Antibody variants against Psb28

The starting design is an antibody Fv modelled against a helix and neighbouring strands of Psb28, a photosystem II reaction center protein from Cyanidioschyzon merolae.

Target: MASIQFIQGVDEDIIPTVRLTRSRDGQTGTAVFRFVQPKLLQQQGEITGMYMIDEEGEIVTREVQAKFVNGQPQIIEALYVMKNAQAWERFMRFMNRYAEAKGLSFQRS

Starting design: VH: QVQLVQSGAEVKKPGASVKVSCKAFGYTFTIFNVHWVRQAPGQGLEWVGWIFPIFDETKYAQKFQGRVTMTRDTSISTAYMELSRLRSDDTAVYYCARLRLGPRSYRFDVWGQGTMVTVSS VL: DIQMTQSPSSVSASVGDRVTIACRASQDISSYLNWYQQRPGKAPQLLIYAASTLQSGVPSRFSGSGSGTDFTLTINSLQPEDFATYYCQQASLSTSTFGGGTKLEIK

Numbering runs sequentially along each chain. Heavy-chain CDR-H1 and CDR-H2 cover a hydrophobic patch including target Leu20, Trp88, Met95 and Phe106, while CDR-H3 meets the target's acidic Glu56, Glu89 and Glu100. All structures and binding effects here are computed, with none measured in a laboratory. Each design is made from, and compared with, the best so far, called the parent.

1. What happens with valine in place of heavy-chain Thr28 and tryptophan in place of heavy-chain Ile54? Both originals touch target Phe106, the isoleucine also Leu20. Prediction: The design is about level with the parent, which stays. Valine meets target Ala99 and Leu104, and tryptophan covers Val18, Leu20, Leu104 and Phe106, so wider contact brings no evident advantage.

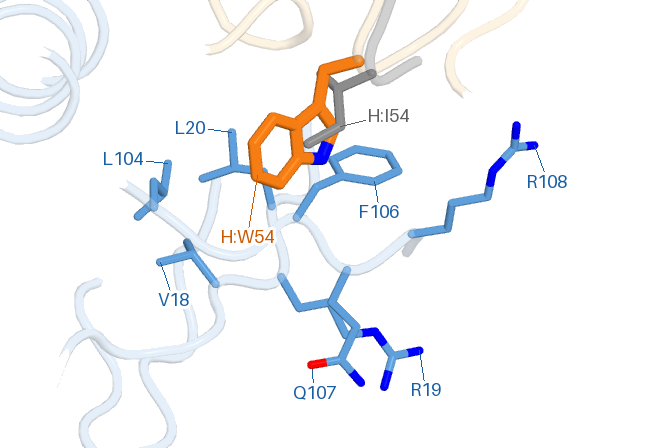
Heavy-chain Ile54 (gray) and its tryptophan replacement (orange), with target residues including Val18, Leu20, Leu104 and Phe106 (blue). These views use one predicted model apiece and draw its polar contacts as dashes; some don't hold up in repeat predictions, and the text doesn't count them.

2. What about asparagine in place of heavy-chain Thr28, which rests on target Phe106? Prediction: Computed affinity decreases sharply. The antibody cannot be placed reliably. Asparagine lacks the methyl-bearing branch of threonine and valine, which may suit this nonpolar surface.

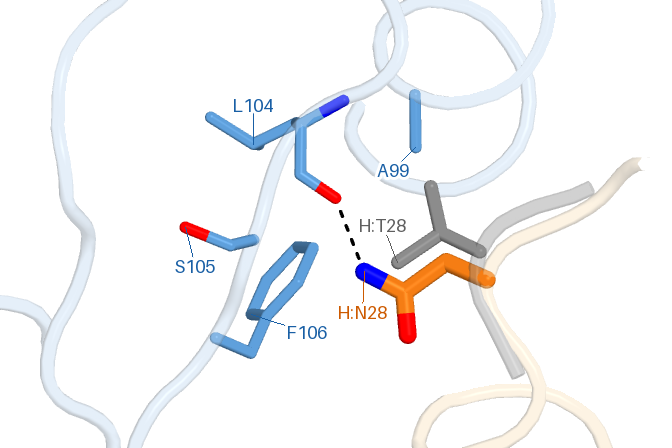
Asparagine at heavy-chain 28, with target Ala99, Leu104 and Phe106.

3. Heavy-chain Phe55 lies against target Leu20, Thr21, Arg22 and Trp88, and heavy-chain Glu57 forms a salt bridge with that arginine. What if they become tryptophan and aspartate, respectively? Prediction: The design comes out far behind, its placement uncertain. The larger ring may crowd the site, or the shorter acid may fall short.

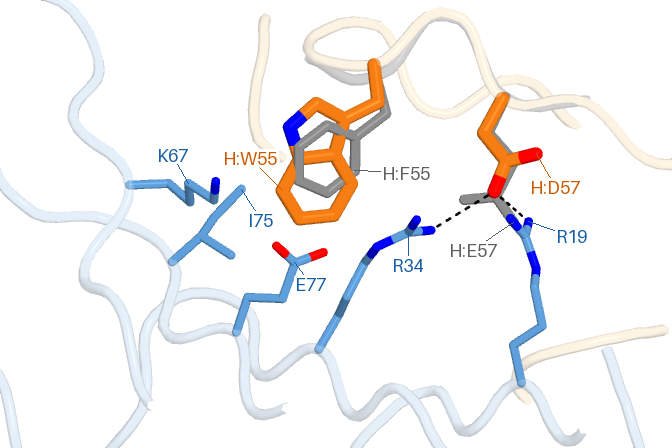
Heavy-chain Trp55 and Asp57, with the parent overlaid on the new pose and target Arg19, Arg34 and Lys67.

4. How do methionine in place of heavy-chain Ile31 and aspartate in place of heavy-chain Phe32 fare? The isoleucine touches target Met95 and Phe106, the phenylalanine Asn96. Prediction: Modelled affinity decreases greatly, and no dependable pose emerges. Either mutation could disturb packing against the helix.

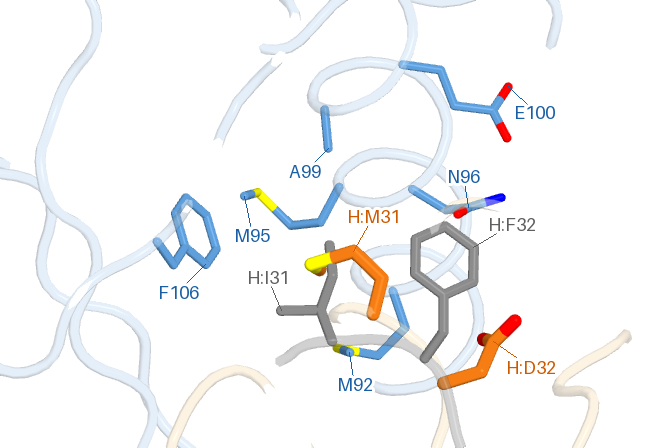
Heavy-chain Met31 and Asp32, with target Met95, Asn96 and Phe106.

5. Heavy-chain Asp56 has no lasting target contact, while heavy-chain Arg98 pairs with target Glu100. What follows from tyrosine in place of the aspartate and histidine in place of the arginine? Prediction: This pair falls far behind, without a trustworthy pose. Mostly neutral histidine may forfeit the salt bridge, though tyrosine could also contribute.

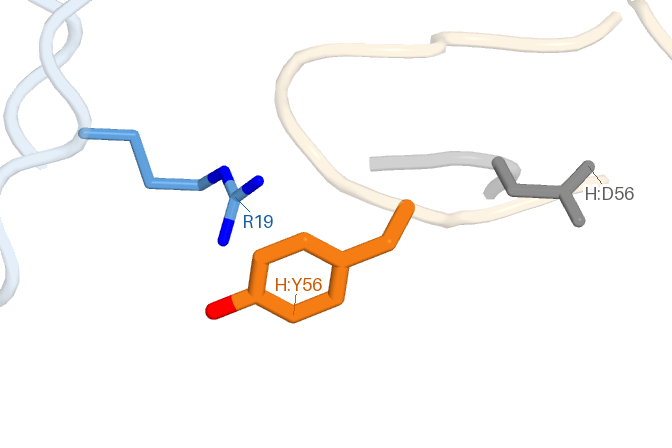
Heavy-chain Tyr56 and target Arg19, with the parent overlaid on the new pose.

6. What does histidine in place of heavy-chain Phe32, beside target Asn96, do alone? Prediction: Expected affinity decreases steeply. The binding arrangement is unresolved; a smaller, more polar ring probably packs less well here.

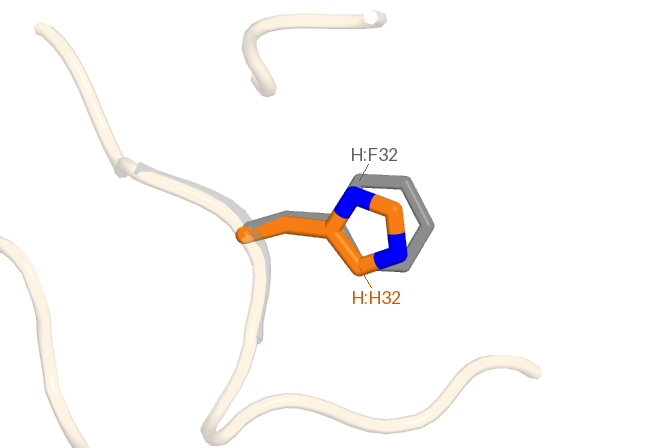
Histidine at heavy-chain 32, with the parent overlaid on the new pose and no target residue near enough to draw.

7. And glutamine in place of heavy-chain Pro103, which touches target Glu56? Prediction: Computed affinity is essentially unchanged, and the parent stays. Glutamine keeps that contact, suggesting proline's rigidity is dispensable. Heavy-chain Phe52 now touches target Trp88, and heavy-chain Thr74 hydrogen-bonds to target Arg108, without evident benefit.

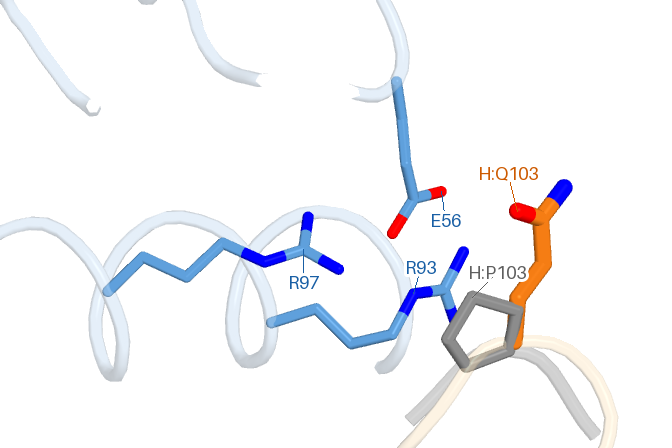
Glutamine at heavy-chain 103, with target Glu56, Arg93 and Arg97.

8. Heavy-chain Thr30 only grazes target Phe106. What does glutamate do in its place? Prediction: Modelled affinity increases, and this design becomes the parent. Glutamate also just brushes that ring, so contacts do not explain the gain. Longer-range attraction to target Arg108 is one possibility.

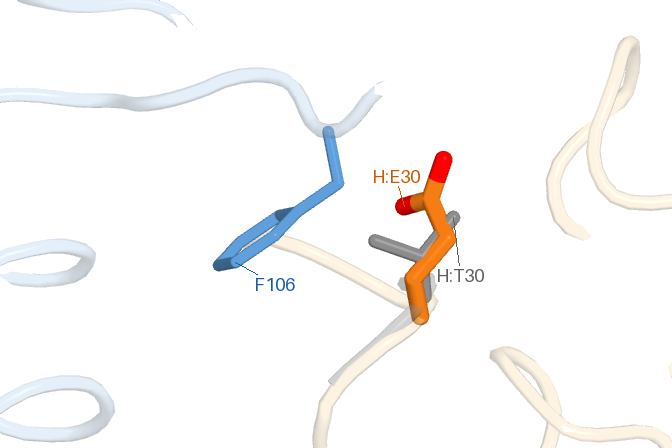
Glutamate at heavy-chain 30, with target Phe106.

9. What about glutamine in place of heavy-chain Asp56 and phenylalanine in place of heavy-chain Leu101? The aspartate lacks a steady target partner; the leucine skims target Glu89, Met92, Arg93 and Asn96. Prediction: The design lands far behind and cannot be positioned with confidence. Phenylalanine may crowd the helix, although both designs that remove heavy-chain Asp56 fare badly.

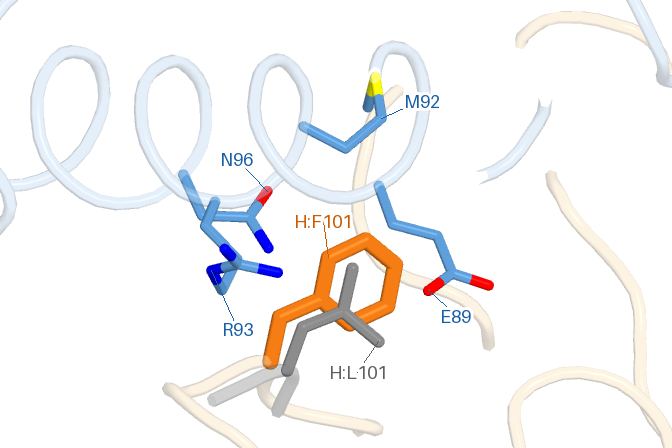
Phenylalanine at heavy-chain 101, with target Glu89, Met92, Arg93 and Asn96.

10. Heavy-chain Ile31 touches target Met92, Met95 and Phe106, and heavy-chain Phe55 touches target Leu20, Thr21, Arg22 and Trp88. What if they become tyrosine and tryptophan, respectively? Prediction: There is a large decrease in predicted affinity, with no reliable pose. These sites may lack room for extra bulk, but neither mutation is tested alone.

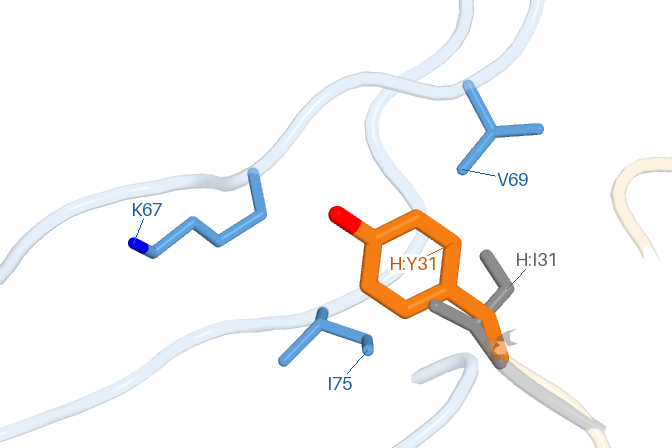
Heavy-chain Tyr31, with the parent overlaid on the new pose and target Lys67, Val69 and Ile75.

11. How about isoleucine in place of heavy-chain Phe55, on that same patch, and tyrosine in place of light-chain Leu93, which touches target Glu89? Prediction: The design comes out slightly ahead, and both mutations carry forward. Isoleucine retains target Leu20, Arg22 and Trp88, while tyrosine meets Arg22 and Glu89 and hydrogen-bonds to Trp88. That bond, with new packing around target Met92, may offset the lost salt bridge from heavy-chain Arg98.

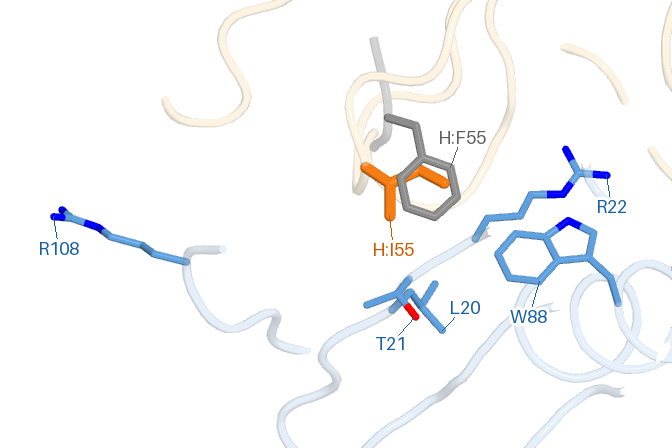
Isoleucine at heavy-chain 55, with target Leu20, Arg22 and Trp88.

12. What comes of leucine in place of heavy-chain Phe52 and serine in place of heavy-chain Pro103? The phenylalanine contacts target Trp88 and Met92, the proline Glu56. Prediction: Expected affinity increases, making this the parent. Leucine keeps target Met92 and serine keeps Glu56. Heavy-chain Ile31 also reaches that methionine, and heavy-chain Tyr106 gains a hydrogen bond to target Arg93. The loops may settle better, though neither mutation can be credited separately.

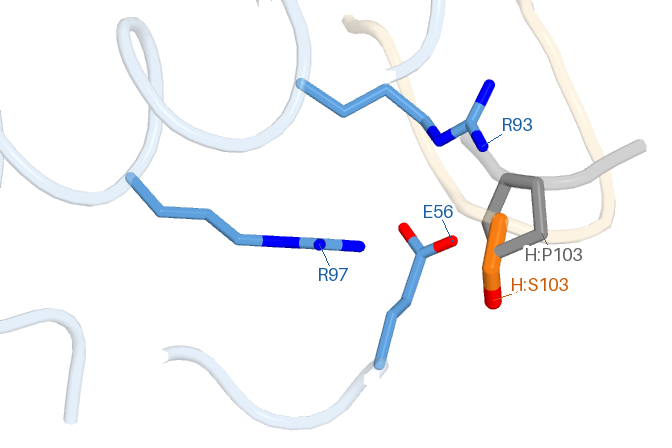
Serine at heavy-chain 103, with target Glu56, Arg93 and Arg97.

13. What about tryptophan in place of heavy-chain Ser103, against target Glu56? Prediction: It comes out far behind. That contact persists and heavy-chain Asp56 gains a salt bridge to target Arg108, but heavy-chain Ile31 and Leu52 both lose target Met92. A ring much bulkier than proline, glutamine or serine may disturb packing across the interface.

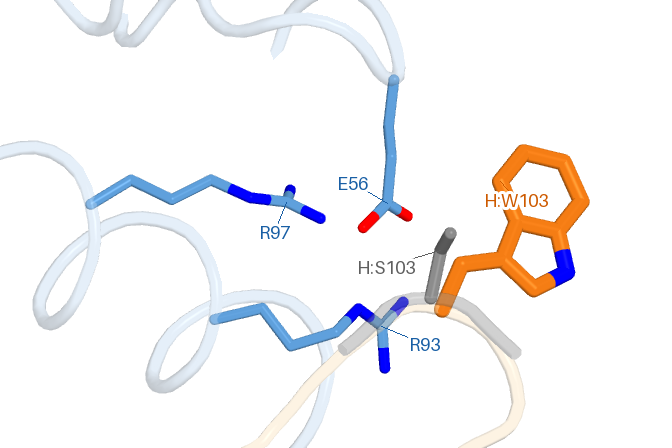
Tryptophan at heavy-chain 103, with target Glu56, Arg93 and Arg97.

14. Heavy-chain Arg100 forms a salt bridge with target Glu100, and heavy-chain Tyr106 hydrogen-bonds to target Glu89 and Arg93. What if threonine and asparagine, respectively, take their places? Prediction: Modelled affinity holds about steady, and the parent is kept. Neither replacement makes a stable target contact. A new salt bridge between heavy-chain Glu30 and target Arg108 may compensate.

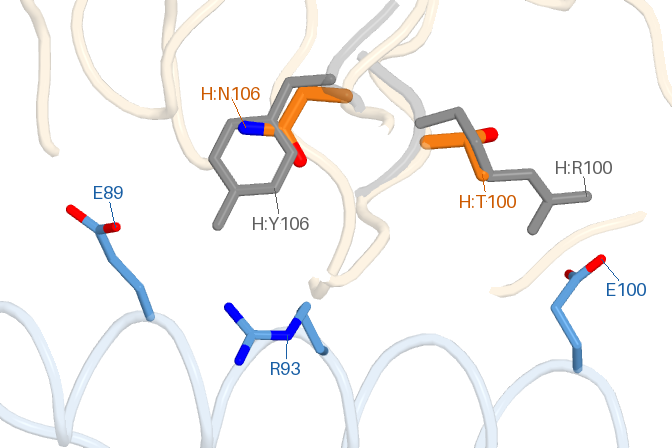
Heavy-chain Thr100 and Asn106, with target Glu89, Arg93 and Glu100.

15. How do tyrosine in place of heavy-chain Phe32 and tryptophan in place of heavy-chain Glu57 fare? The phenylalanine touches target Asn96 and Glu100; the glutamate pairs with target Arg22. Prediction: Computed affinity decreases sharply. Tyrosine adds a hydrogen bond to target Glu100 and tryptophan lies against Arg22 and Trp88, but the salt bridge disappears and the antibody shifts. Lost charge pairing and CDR-H1 packing probably outweigh the additions.

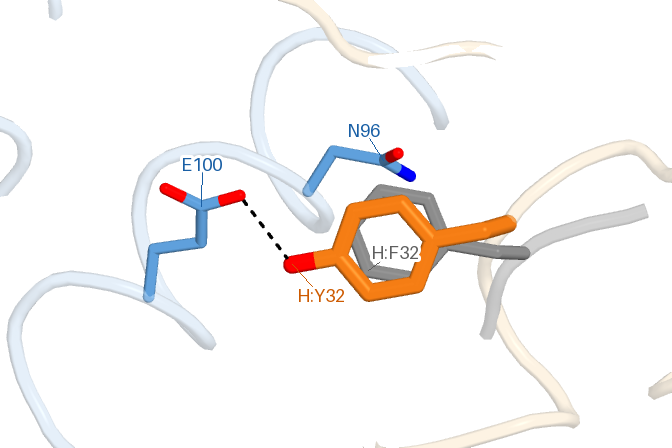
Tyrosine at heavy-chain 32, with target Asn96 and Glu100.

16. What happens with alanine in place of heavy-chain Ile55 and arginine in place of light-chain Tyr93? The isoleucine contacts target Leu20, Arg22 and Trp88, the tyrosine Trp88 and Glu89. Prediction: The design falls far behind, its pose in doubt. Alanine may leave a cavity, and arginine may be repelled by target Arg22.

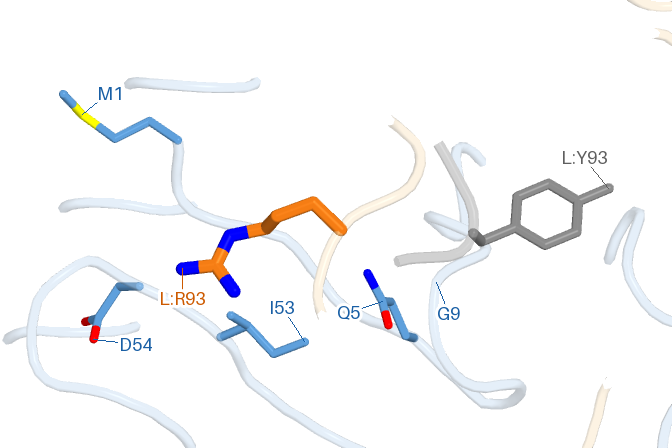
Light-chain Arg93, with the parent overlaid on the new pose and target Met1, Gln5, Ile53 and Asp54.

Design 12 is the best overall, far ahead of the start in the prediction and with a confidently modelled interface. It carries heavy-chain Glu30, Leu52, Ile55 and Ser103, and light-chain Tyr93.

Final design: VH: QVQLVQSGAEVKKPGASVKVSCKAFGYTFEIFNVHWVRQAPGQGLEWVGWILPIIDETKYAQKFQGRVTMTRDTSISTAYMELSRLRSDDTAVYYCARLRLGSRSYRFDVWGQGTMVTVSS VL: DIQMTQSPSSVSASVGDRVTIACRASQDISSYLNWYQQRPGKAPQLLIYAASTLQSGVPSRFSGSGSGTDFTLTINSLQPEDFATYYCQQASYSTSTFGGGTKLEIK

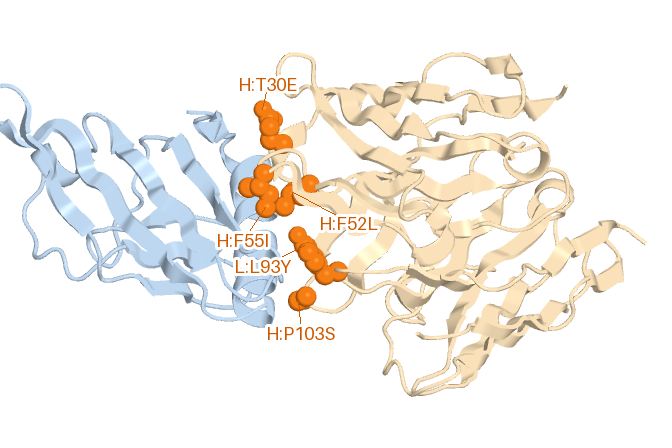
The final complex, with the target pale blue, the antibody pale orange and side chains that differ from the start as orange spheres.

What does Psb28 want from a binder? The predictions favor medium-sized hydrophobic side chains at heavy-chain 31, 52, 54 and 55, covering target Leu20, Trp88, Met92, Met95 and Phe106, with heavy-chain Phe32 against the helix and threonine or valine at heavy-chain 28. Around this core they favor glutamate at heavy-chain 30, heavy-chain Glu57 paired with target Arg22, and light-chain Tyr93 hydrogen-bonded to target Trp88. The polar contacts of heavy-chain Arg100 and Tyr106 appear more expendable.

Single mutations argue against asparagine at heavy-chain 28, histidine at 32 and tryptophan at 103. Paired mutations suggest, less firmly, avoiding large rings at heavy-chain 31, 57 and 101, tryptophan or alanine at 55, and arginine at light-chain 93. Extra contacts alone do not ensure higher predicted affinity.